Student: The target is a DUF4878 domain-containing protein from Acaryochloris: MVAMQRLGSLLGVLLITACADHGVHSTPERVVQKVFDVATSKNYEELRGLCAPEADQGIQKICDLADAEKEAQERFSADISKGSLAQSQINGDKATVSLNNEDGKEDGKVFLVRKEGRWYLVSGE

The starting design is a 63-residue minibinder: NPPPGAYLRDPLLTAIIFLFLIEAAERGDAEALRRNGYFQRALREAERRGLPPEIPEEYRRVQ

Backbone model:
């Protein structure tokens, strides 16, 4: 009895932990937080795959930042690191994530779409 | 010249604008930038904040 409950719990936890990149797409917040994390870590390859196919031209430039020149990468890190994730609102397969500016005030939004259970960046505002 | 983010407070808009500015400087195509919707939104935001909507000096290289 106890061993079966522990095995079930361990399998559930292991599945979640083993899908770290899959977990990034699990919520709108995690996708957006990854953008801020990459601005600091400078592992720009981690931005690939965060965009929906229909992402607008500006958002797509963020997801392709690993292909950009060093000046563009450094500018991205400098600008994005000044902000942070504020709040999210999910409505079905669409989400809005608001951002904080350098002063801690909400300033800016990013929109996401869920496709086959995974969240992707679509546009800024 | 103030730092690029000093008059654009939206961190995402600011980051995207400078990616387009860098691209425009590389291609020598400032007119495509002026028609860009992100750039136009940044100009409106700068005007609302009372800041000059200038391309920073670092992106005014020879075209």
């Amino acid at each position: 009895m106890v061993a079966m409950q522990r095995l079930g719990s361990l399998l559930g936890v292991l599945l979640i932990t083993a899908c770290a990149d899959h977990g990034v797409h699990s919520t709108p917040e995690r996708v957006v937080q990854k953008v801020f994390d990459v601005a600091t870590s400078k592992n720009y390859e981690e931005l690939r795959g965060l965009c929906a196919p229909e992402a607008d031209q500006g958002i797509q430039k963020i997801c392709d930042l690993a292909d950009a020149e060093k000046e563009a990468q450094e500018r991205f890190s400098a600008d994005i690191s000044k902000g942070s994730l504020a709040q999210s609102q999910i409505n079905g397969d669409k989400a809005t994530v608001s951002l904080n500016n350098e002063d801690g005030k909400e300033d800016g939004k990013v929109f996401l779409v869920r496709k086959e259970g995974r969240w992707y960046l679509v546009s800024g505002e | 010249n103030p730092p690029p983010g000093a008059y654009l407070r939206d961190p995402l808009l600011t980051a995207i604008i400078f990616l387009f500015l860098i691209e425009a400087a590389e291609r020598g195509d400032a007119e495509a930038l002026r028609r860009n919707g992100y750039f136009q939104r940044a100009l409106r935001e700068a005007e609302r904040r009372g800041l000059p909507p200038e391309i920073p000096e670092e992106y005014r290289r020879v075209q």

Where do they meet?

Tutor: The binder's first helix lies across a hydrophobic patch that includes target I62, L65, I80, L99 and V110. Around it are the target's basic K61 and R75 and many acidic residues, some reached by the binder's loops and third helix. All structures and outcomes here are computed predictions, unverified by measurement.

Student: With the I16N swap, does the binder become less sticky toward the target?

Tutor: Yes, it is predicted to be much less sticky. I16, in the first helix, rests against target G58 and I62. With asparagine, no reliable binding arrangement emerges, probably because a polar amide suits that greasy surface poorly. The starting design remains our baseline, the best so far.

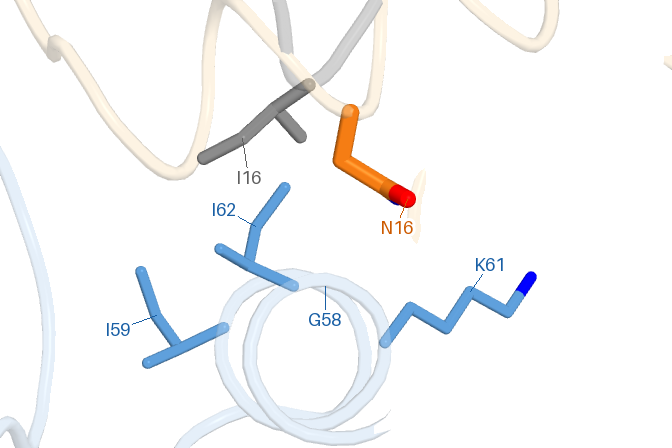
I16N near target G58, K61 and I62, with the old side chain gray, the new one orange and target residues blue. Throughout, dashed lines are the polar contacts of just the one model drawn; the text follows the consensus of the predictions, so the two can differ.

Student: Do D10E, E26L and Y59F together reduce affinity?

Tutor: Yes, predicted affinity falls. Loop residue E10 still touches target D107 and G108. L26 removes a negative charge near target E69 but hardly reaches it, and F59 loses tyrosine's glancing contact with target E71 and R75. Binder R41 also lets go of target E125. No single swap can be blamed.

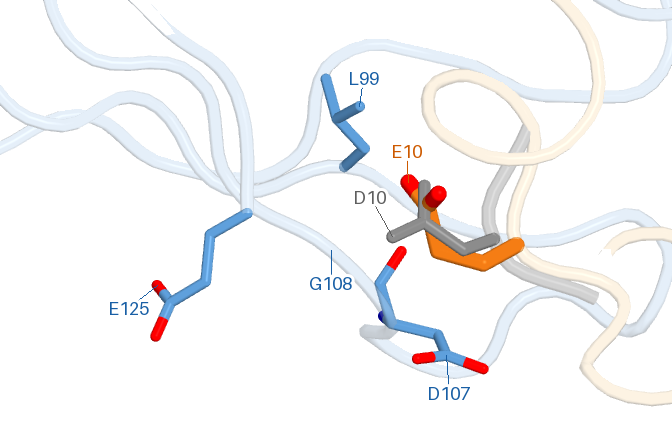
D10E beside target L99, D107, G108 and E125.

Student: Does P11N favour binding or disfavour it?

Tutor: It strongly disfavours it in the model. P11 begins the first helix, against target G83 and L99, and the variant has no dependable placement. Proline may supply both a nonpolar contact and a well-defined helix start.

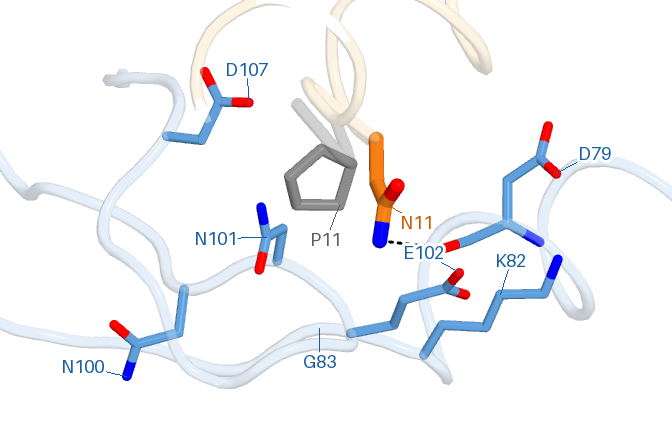
P11N near target D79, G83 and N101.

Student: Is the variant with T14I, A15G and F18I stronger or weaker than the baseline?

Tutor: Weaker, by prediction, and its position is uncertain. Originally T14 meets target D79, A15 meets target I80, and F18 meets target R75. Glycine could loosen the helix and leave a gap, but its effect isn't isolated.

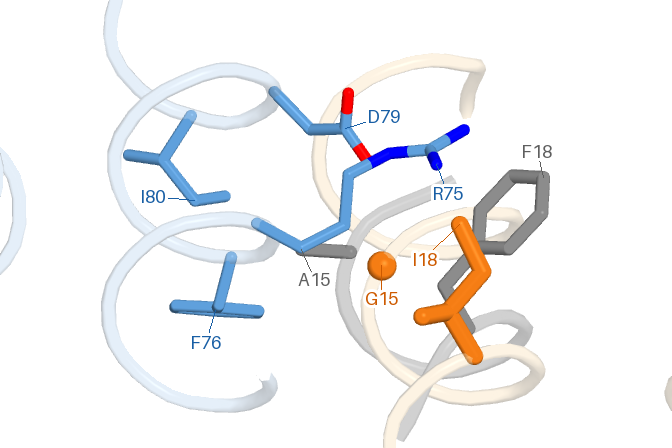
F18I and A15G with target R75, F76, D79 and I80.

Student: Tell me whether E23R affects binding.

Tutor: It seems to: modelled binding weakens sharply. E23, on the first helix, forms a salt bridge with target K61. Arginine would put positive against positive, which may explain why no convincing complex appears.

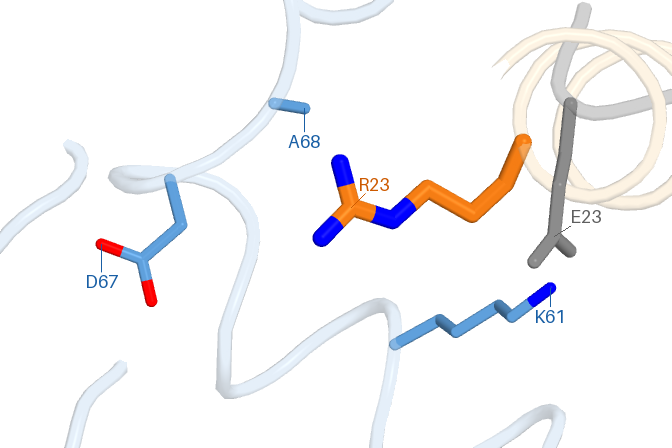
E23R near target K61, D67 and A68.

Student: Compare F20N with the baseline: which binds more tightly?

Tutor: The baseline is expected to. F20 spreads its ring over Q57, G58 and K61 on a target helix. The variant cannot be placed with confidence, perhaps because asparagine covers too little of that surface.

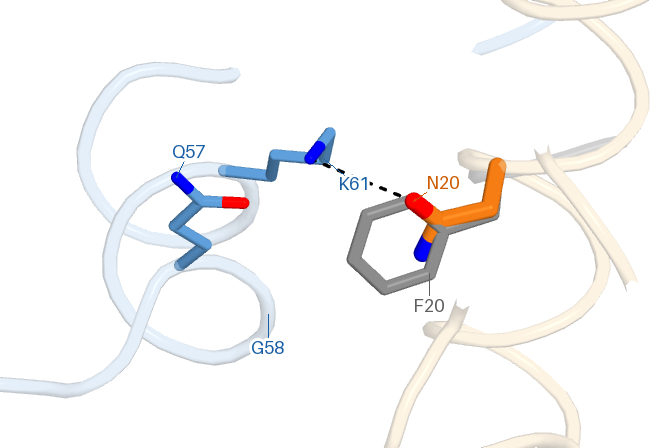
F20N beside target Q57, G58 and K61.

Student: With R9N, A15E and E23W, does the binder become less sticky?

Tutor: Yes, far less in the prediction, with no trustworthy arrangement. The swaps remove the charges that pair loop residue R9 with target E102 and D103, and binder E23 with target K61. They also put an acid where alanine meets the target's hydrophobic I80. Any of these could hurt.

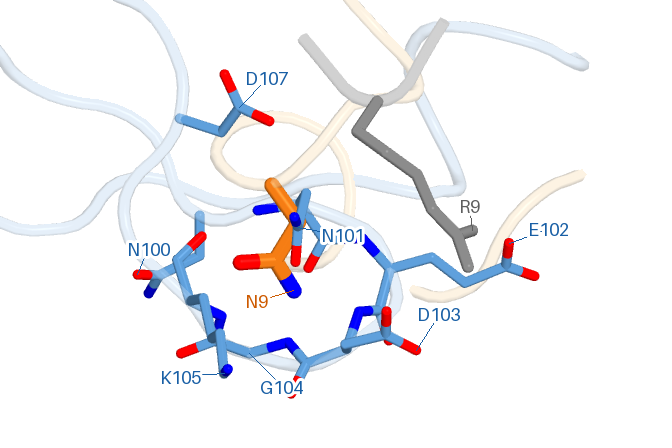
R9N, with the variant laid onto the earlier design's pose, near target N101, E102 and D103.

Student: Does F20M reduce affinity?

Tutor: Yes, it reduces computed affinity. Methionine still reaches target Q57 and K61 but loses G58. A flexible chain may cover this stretch less well than a flat ring.

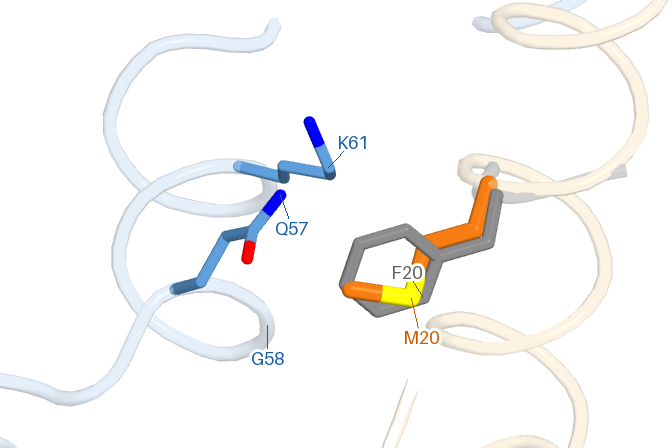
F20M with target Q57, G58 and K61.

Student: Do P11R, F20L and E26K favour binding or disfavour it?

Tutor: Neither, it seems: predicted binding is about level, so the baseline stays. R11 trades target G83 and L99 for N101, L20 keeps only target K61, and K26 touches target E69, replacing a like-charge pairing. Binder Y38 shifts its backbone hydrogen bond from target G124 to G58. Gains may offset losses, and evidently neither P11 nor F20 is indispensable in this combination.

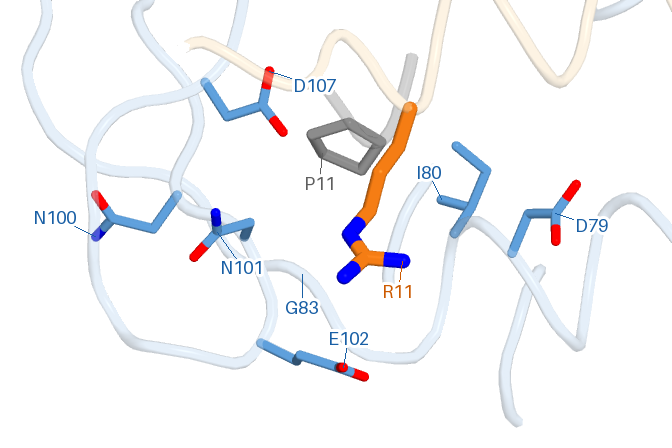
P11R near target G83, N101 and D107.

Student: Is Y59H a stronger or weaker binder than the baseline?

Tutor: About on par in the model, and it isn't kept. This loop tyrosine only grazes target E71 and R75, and histidine makes no lasting contact, so there is probably little to lose.

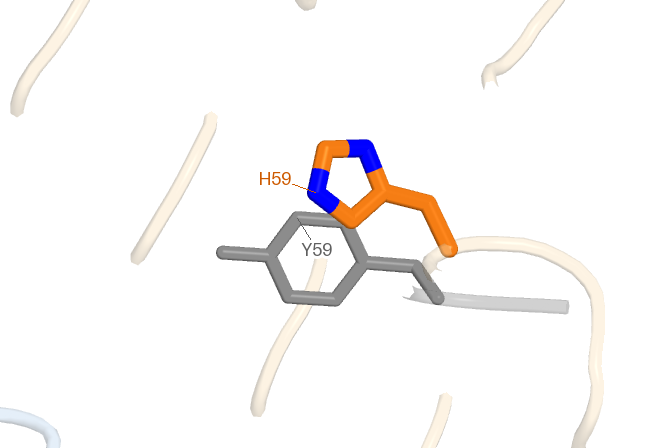
Y59H, with the old binder laid onto the new pose and no target residue close enough to draw.

Student: Tell me whether F18M affects binding.

Tutor: It seems to: predicted binding improves greatly. Methionine lies against target R75, as phenylalanine does. Elsewhere, binder L19 gains target F76 and the backbone of binder D10 hydrogen-bonds to target D107, although some contacts go, including R9's salt bridge to target E102. The flexible side chain may let the helix settle better. This variant becomes the baseline.

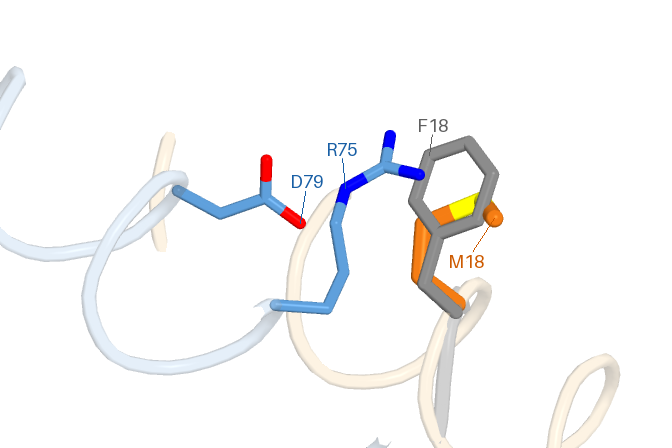
F18M beside target R75 and D79.

Student: Compare L12I with that baseline: which binds more tightly?

Tutor: The baseline, by a wide predicted margin. L12, early in the first helix, nestles among target I59, L99 and V110. Isoleucine keeps L99 and picks up target I80 but loses the others. Both side chains are hydrophobic and equal in size, so shape probably matters here.

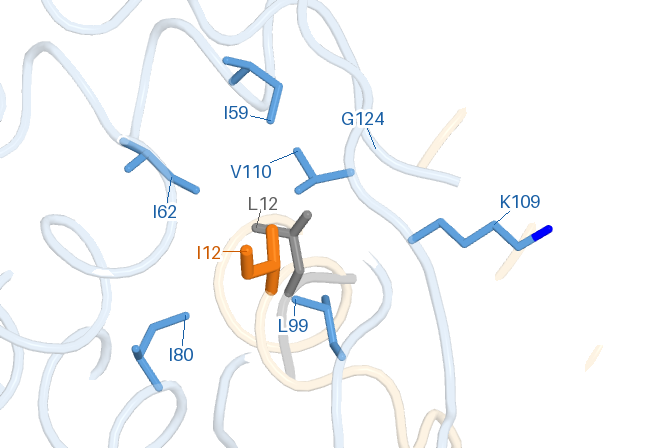
L12I among target I59, I80, L99 and V110.

Student: With L8M, I16L and E45Q, does the binder become less sticky?

Tutor: Yes, it is modelled as much less sticky. Position 8 only brushes the target either way, L16 retains target G58 and I62, and Q45 gains target E125. Binder D10 loses its hydrogen bond to target D107, and binder L19 loses target K61. These modest changes don't readily explain so large a drop.

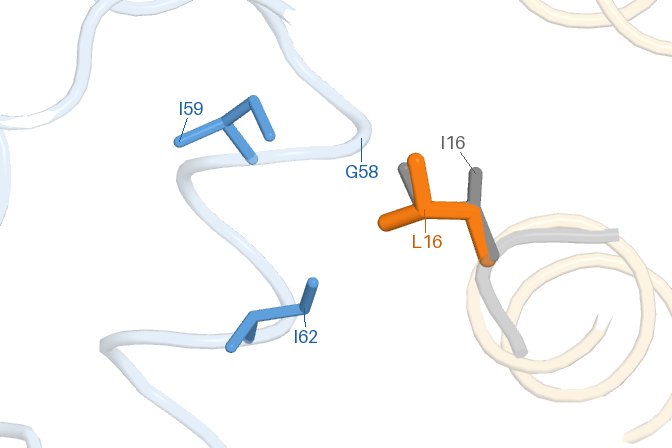
I16L near target G58, I59 and I62.

Student: Does F20T reduce affinity?

Tutor: Yes, expected affinity falls steeply. In this baseline F20 covers target Q57 and K61, whereas threonine scarcely reaches K61. Binder N36 also loses its hydrogen bond to target Q57, and binder L19 leaves target F76. A short, branched side chain seems a poor substitute for the ring.

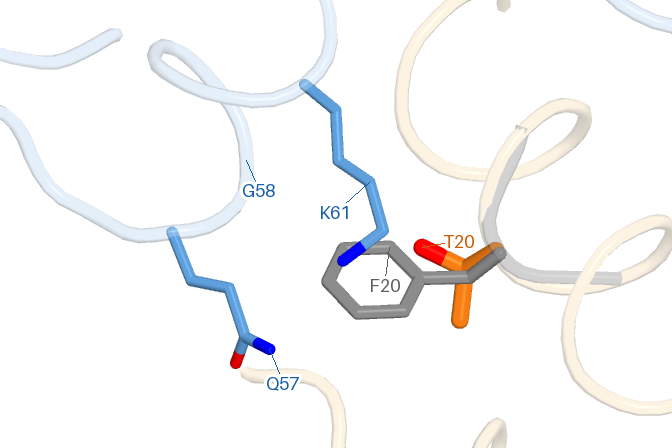
F20T beside target Q57, G58 and K61.

Student: Do R9K, T14I and A25R favour binding or disfavour it?

Tutor: They favour it in the prediction. K9 keeps target N101 and D103 and restores the salt bridge to E102. On the first helix, R25 pairs with target E71, where alanine has no regular contact, while I14 largely withdraws from target D79. Better charge pairing is a plausible cause, though no swap is isolated. All three carry forward into the baseline.

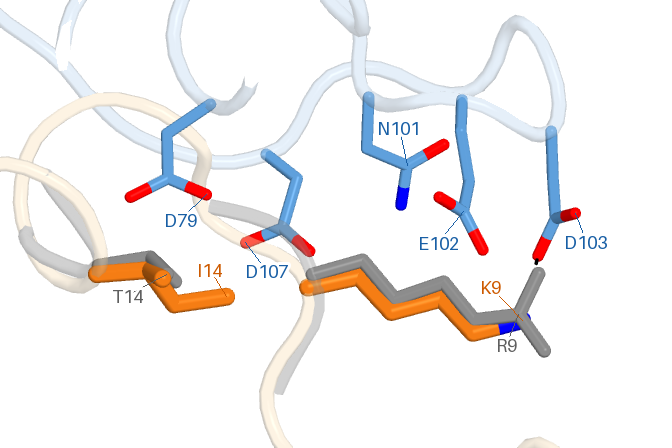
R9K and T14I with target D79, N101, E102 and D103.

Student: Is D10V stronger or weaker than this baseline?

Tutor: Weaker, as modelled. D10 sits near the target's acidic D107 and E125, yet touches D107 and G108 and hydrogen-bonds to D107 through its backbone. With valine the binder shifts: V10 meets target D79, and K9 loses target D103. Aspartate may help shape the entry to the helix despite the nearby like charges.

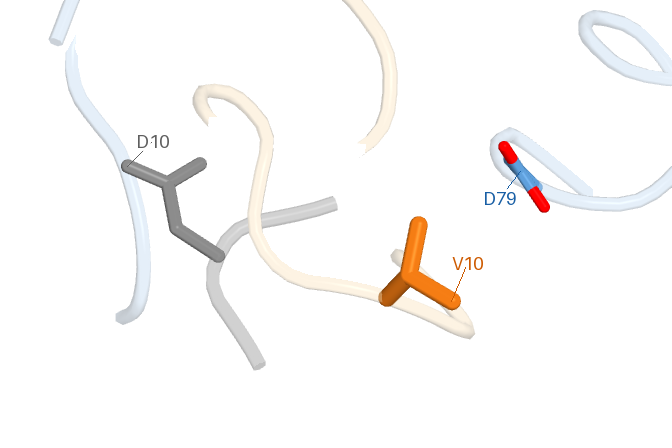
D10V near target D79, with the old binder laid onto the new pose.

Student: Tell me whether I22W, E26N and Y38T affect binding.

Tutor: They seem to: computed binding weakens greatly. W22 keeps target E71 and A72 but loses R75, while N26 gains a hydrogen bond to target E69. Y38, on the third helix, hydrogen-bonds to target D56 and the G58 backbone, whereas threonine only touches target Q57. Losing tyrosine's reach could be costly, but the effects can't be separated.

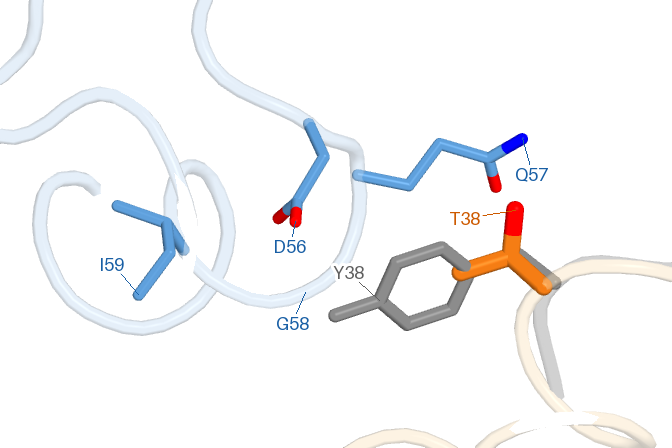
Y38T beside target D56, Q57 and G58.

Student: Compare the variant carrying E26N, N36L and R49K with the baseline: which binds more tightly?

Tutor: The baseline is predicted to, by far. N26 again hydrogen-bonds to target E69, but loop residue L36 cannot keep asparagine's hydrogen bond to target Q57. On the third helix, K49 loses arginine's salt bridge to target D107, perhaps because lysine is shorter. Those losses may matter, though E26N could also contribute.

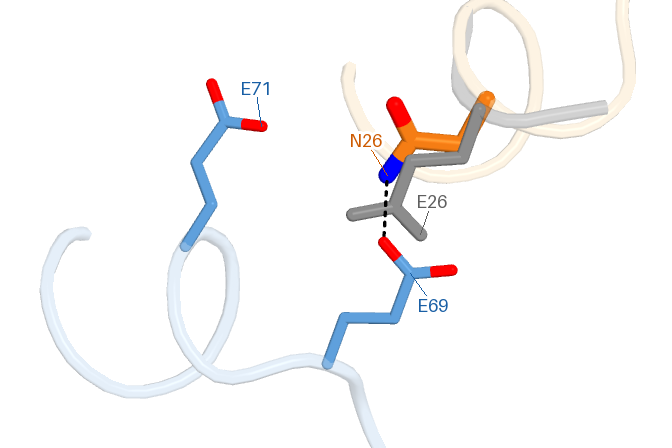
E26N near target E69 and E71.

Student: With I16L, F20R and I22M, does the binder become less sticky?

Tutor: Yes, much less by prediction, and no reliable complex emerges. In the baseline, I16 meets target G58 and I62, F20 meets target Q57 and K61, and I22 meets target E71, A72 and R75. Arginine might repel K61, and the other swaps may disturb the helix's fit.

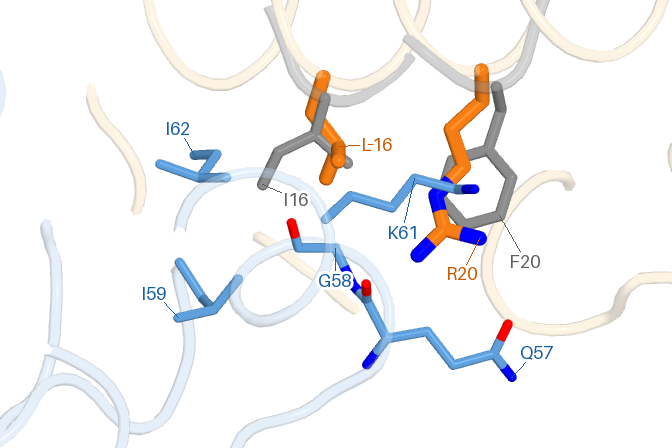
F20R and I16L, with the variant laid onto the earlier design's pose, near target Q57, G58, K61 and I62.

Student: Which design comes out best overall?

Tutor: The one carrying F18M plus R9K, T14I and A25R. It is predicted to bind far better than the start, with a confidently modelled interface: NPPPGAYLKDPLLIAIIMLFLIEARERGDAEALRRNGYFQRALREAERRGLPPEIPEEYRRVQ

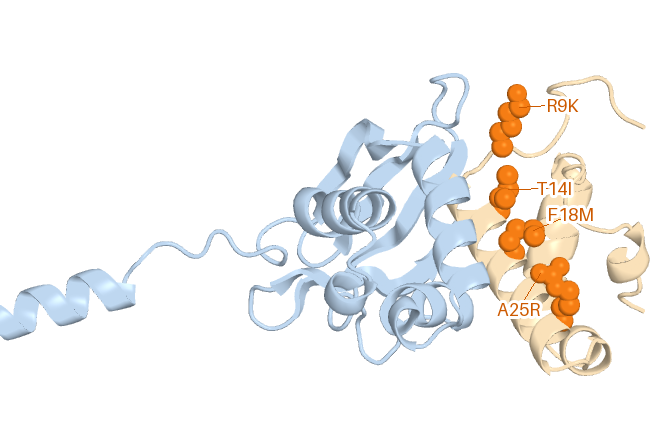
The whole final complex, with the target pale blue, the binder pale orange and side chains that differ from the start as orange spheres.

Student: What does this target want from a binder?

Tutor: The predictions favour a closely fitted hydrophobic face on the binder's first helix: leucine at 12, isoleucine at 16, flexible methionine at 18 and an aromatic ring at 20, with proline at 11 starting the helix. A15, L19 and I22 complete that face, though none is tested alone.

Around it, they favour complementary charges: E23 against target K61 and, as part of a combined change, K9 against target E102 and D103 and R25 against target E71. They also favour keeping binder D10. Binder N36, Y38 and R49 make polar contacts that look worth preserving, on evidence from combined swaps only.

The predictions argue against small polar replacements at binder positions 11, 16 and 20, and against a positive charge at 23. Even a conservative swap needs care, since merely moving the side chain's branch at 12 greatly weakens modelled binding.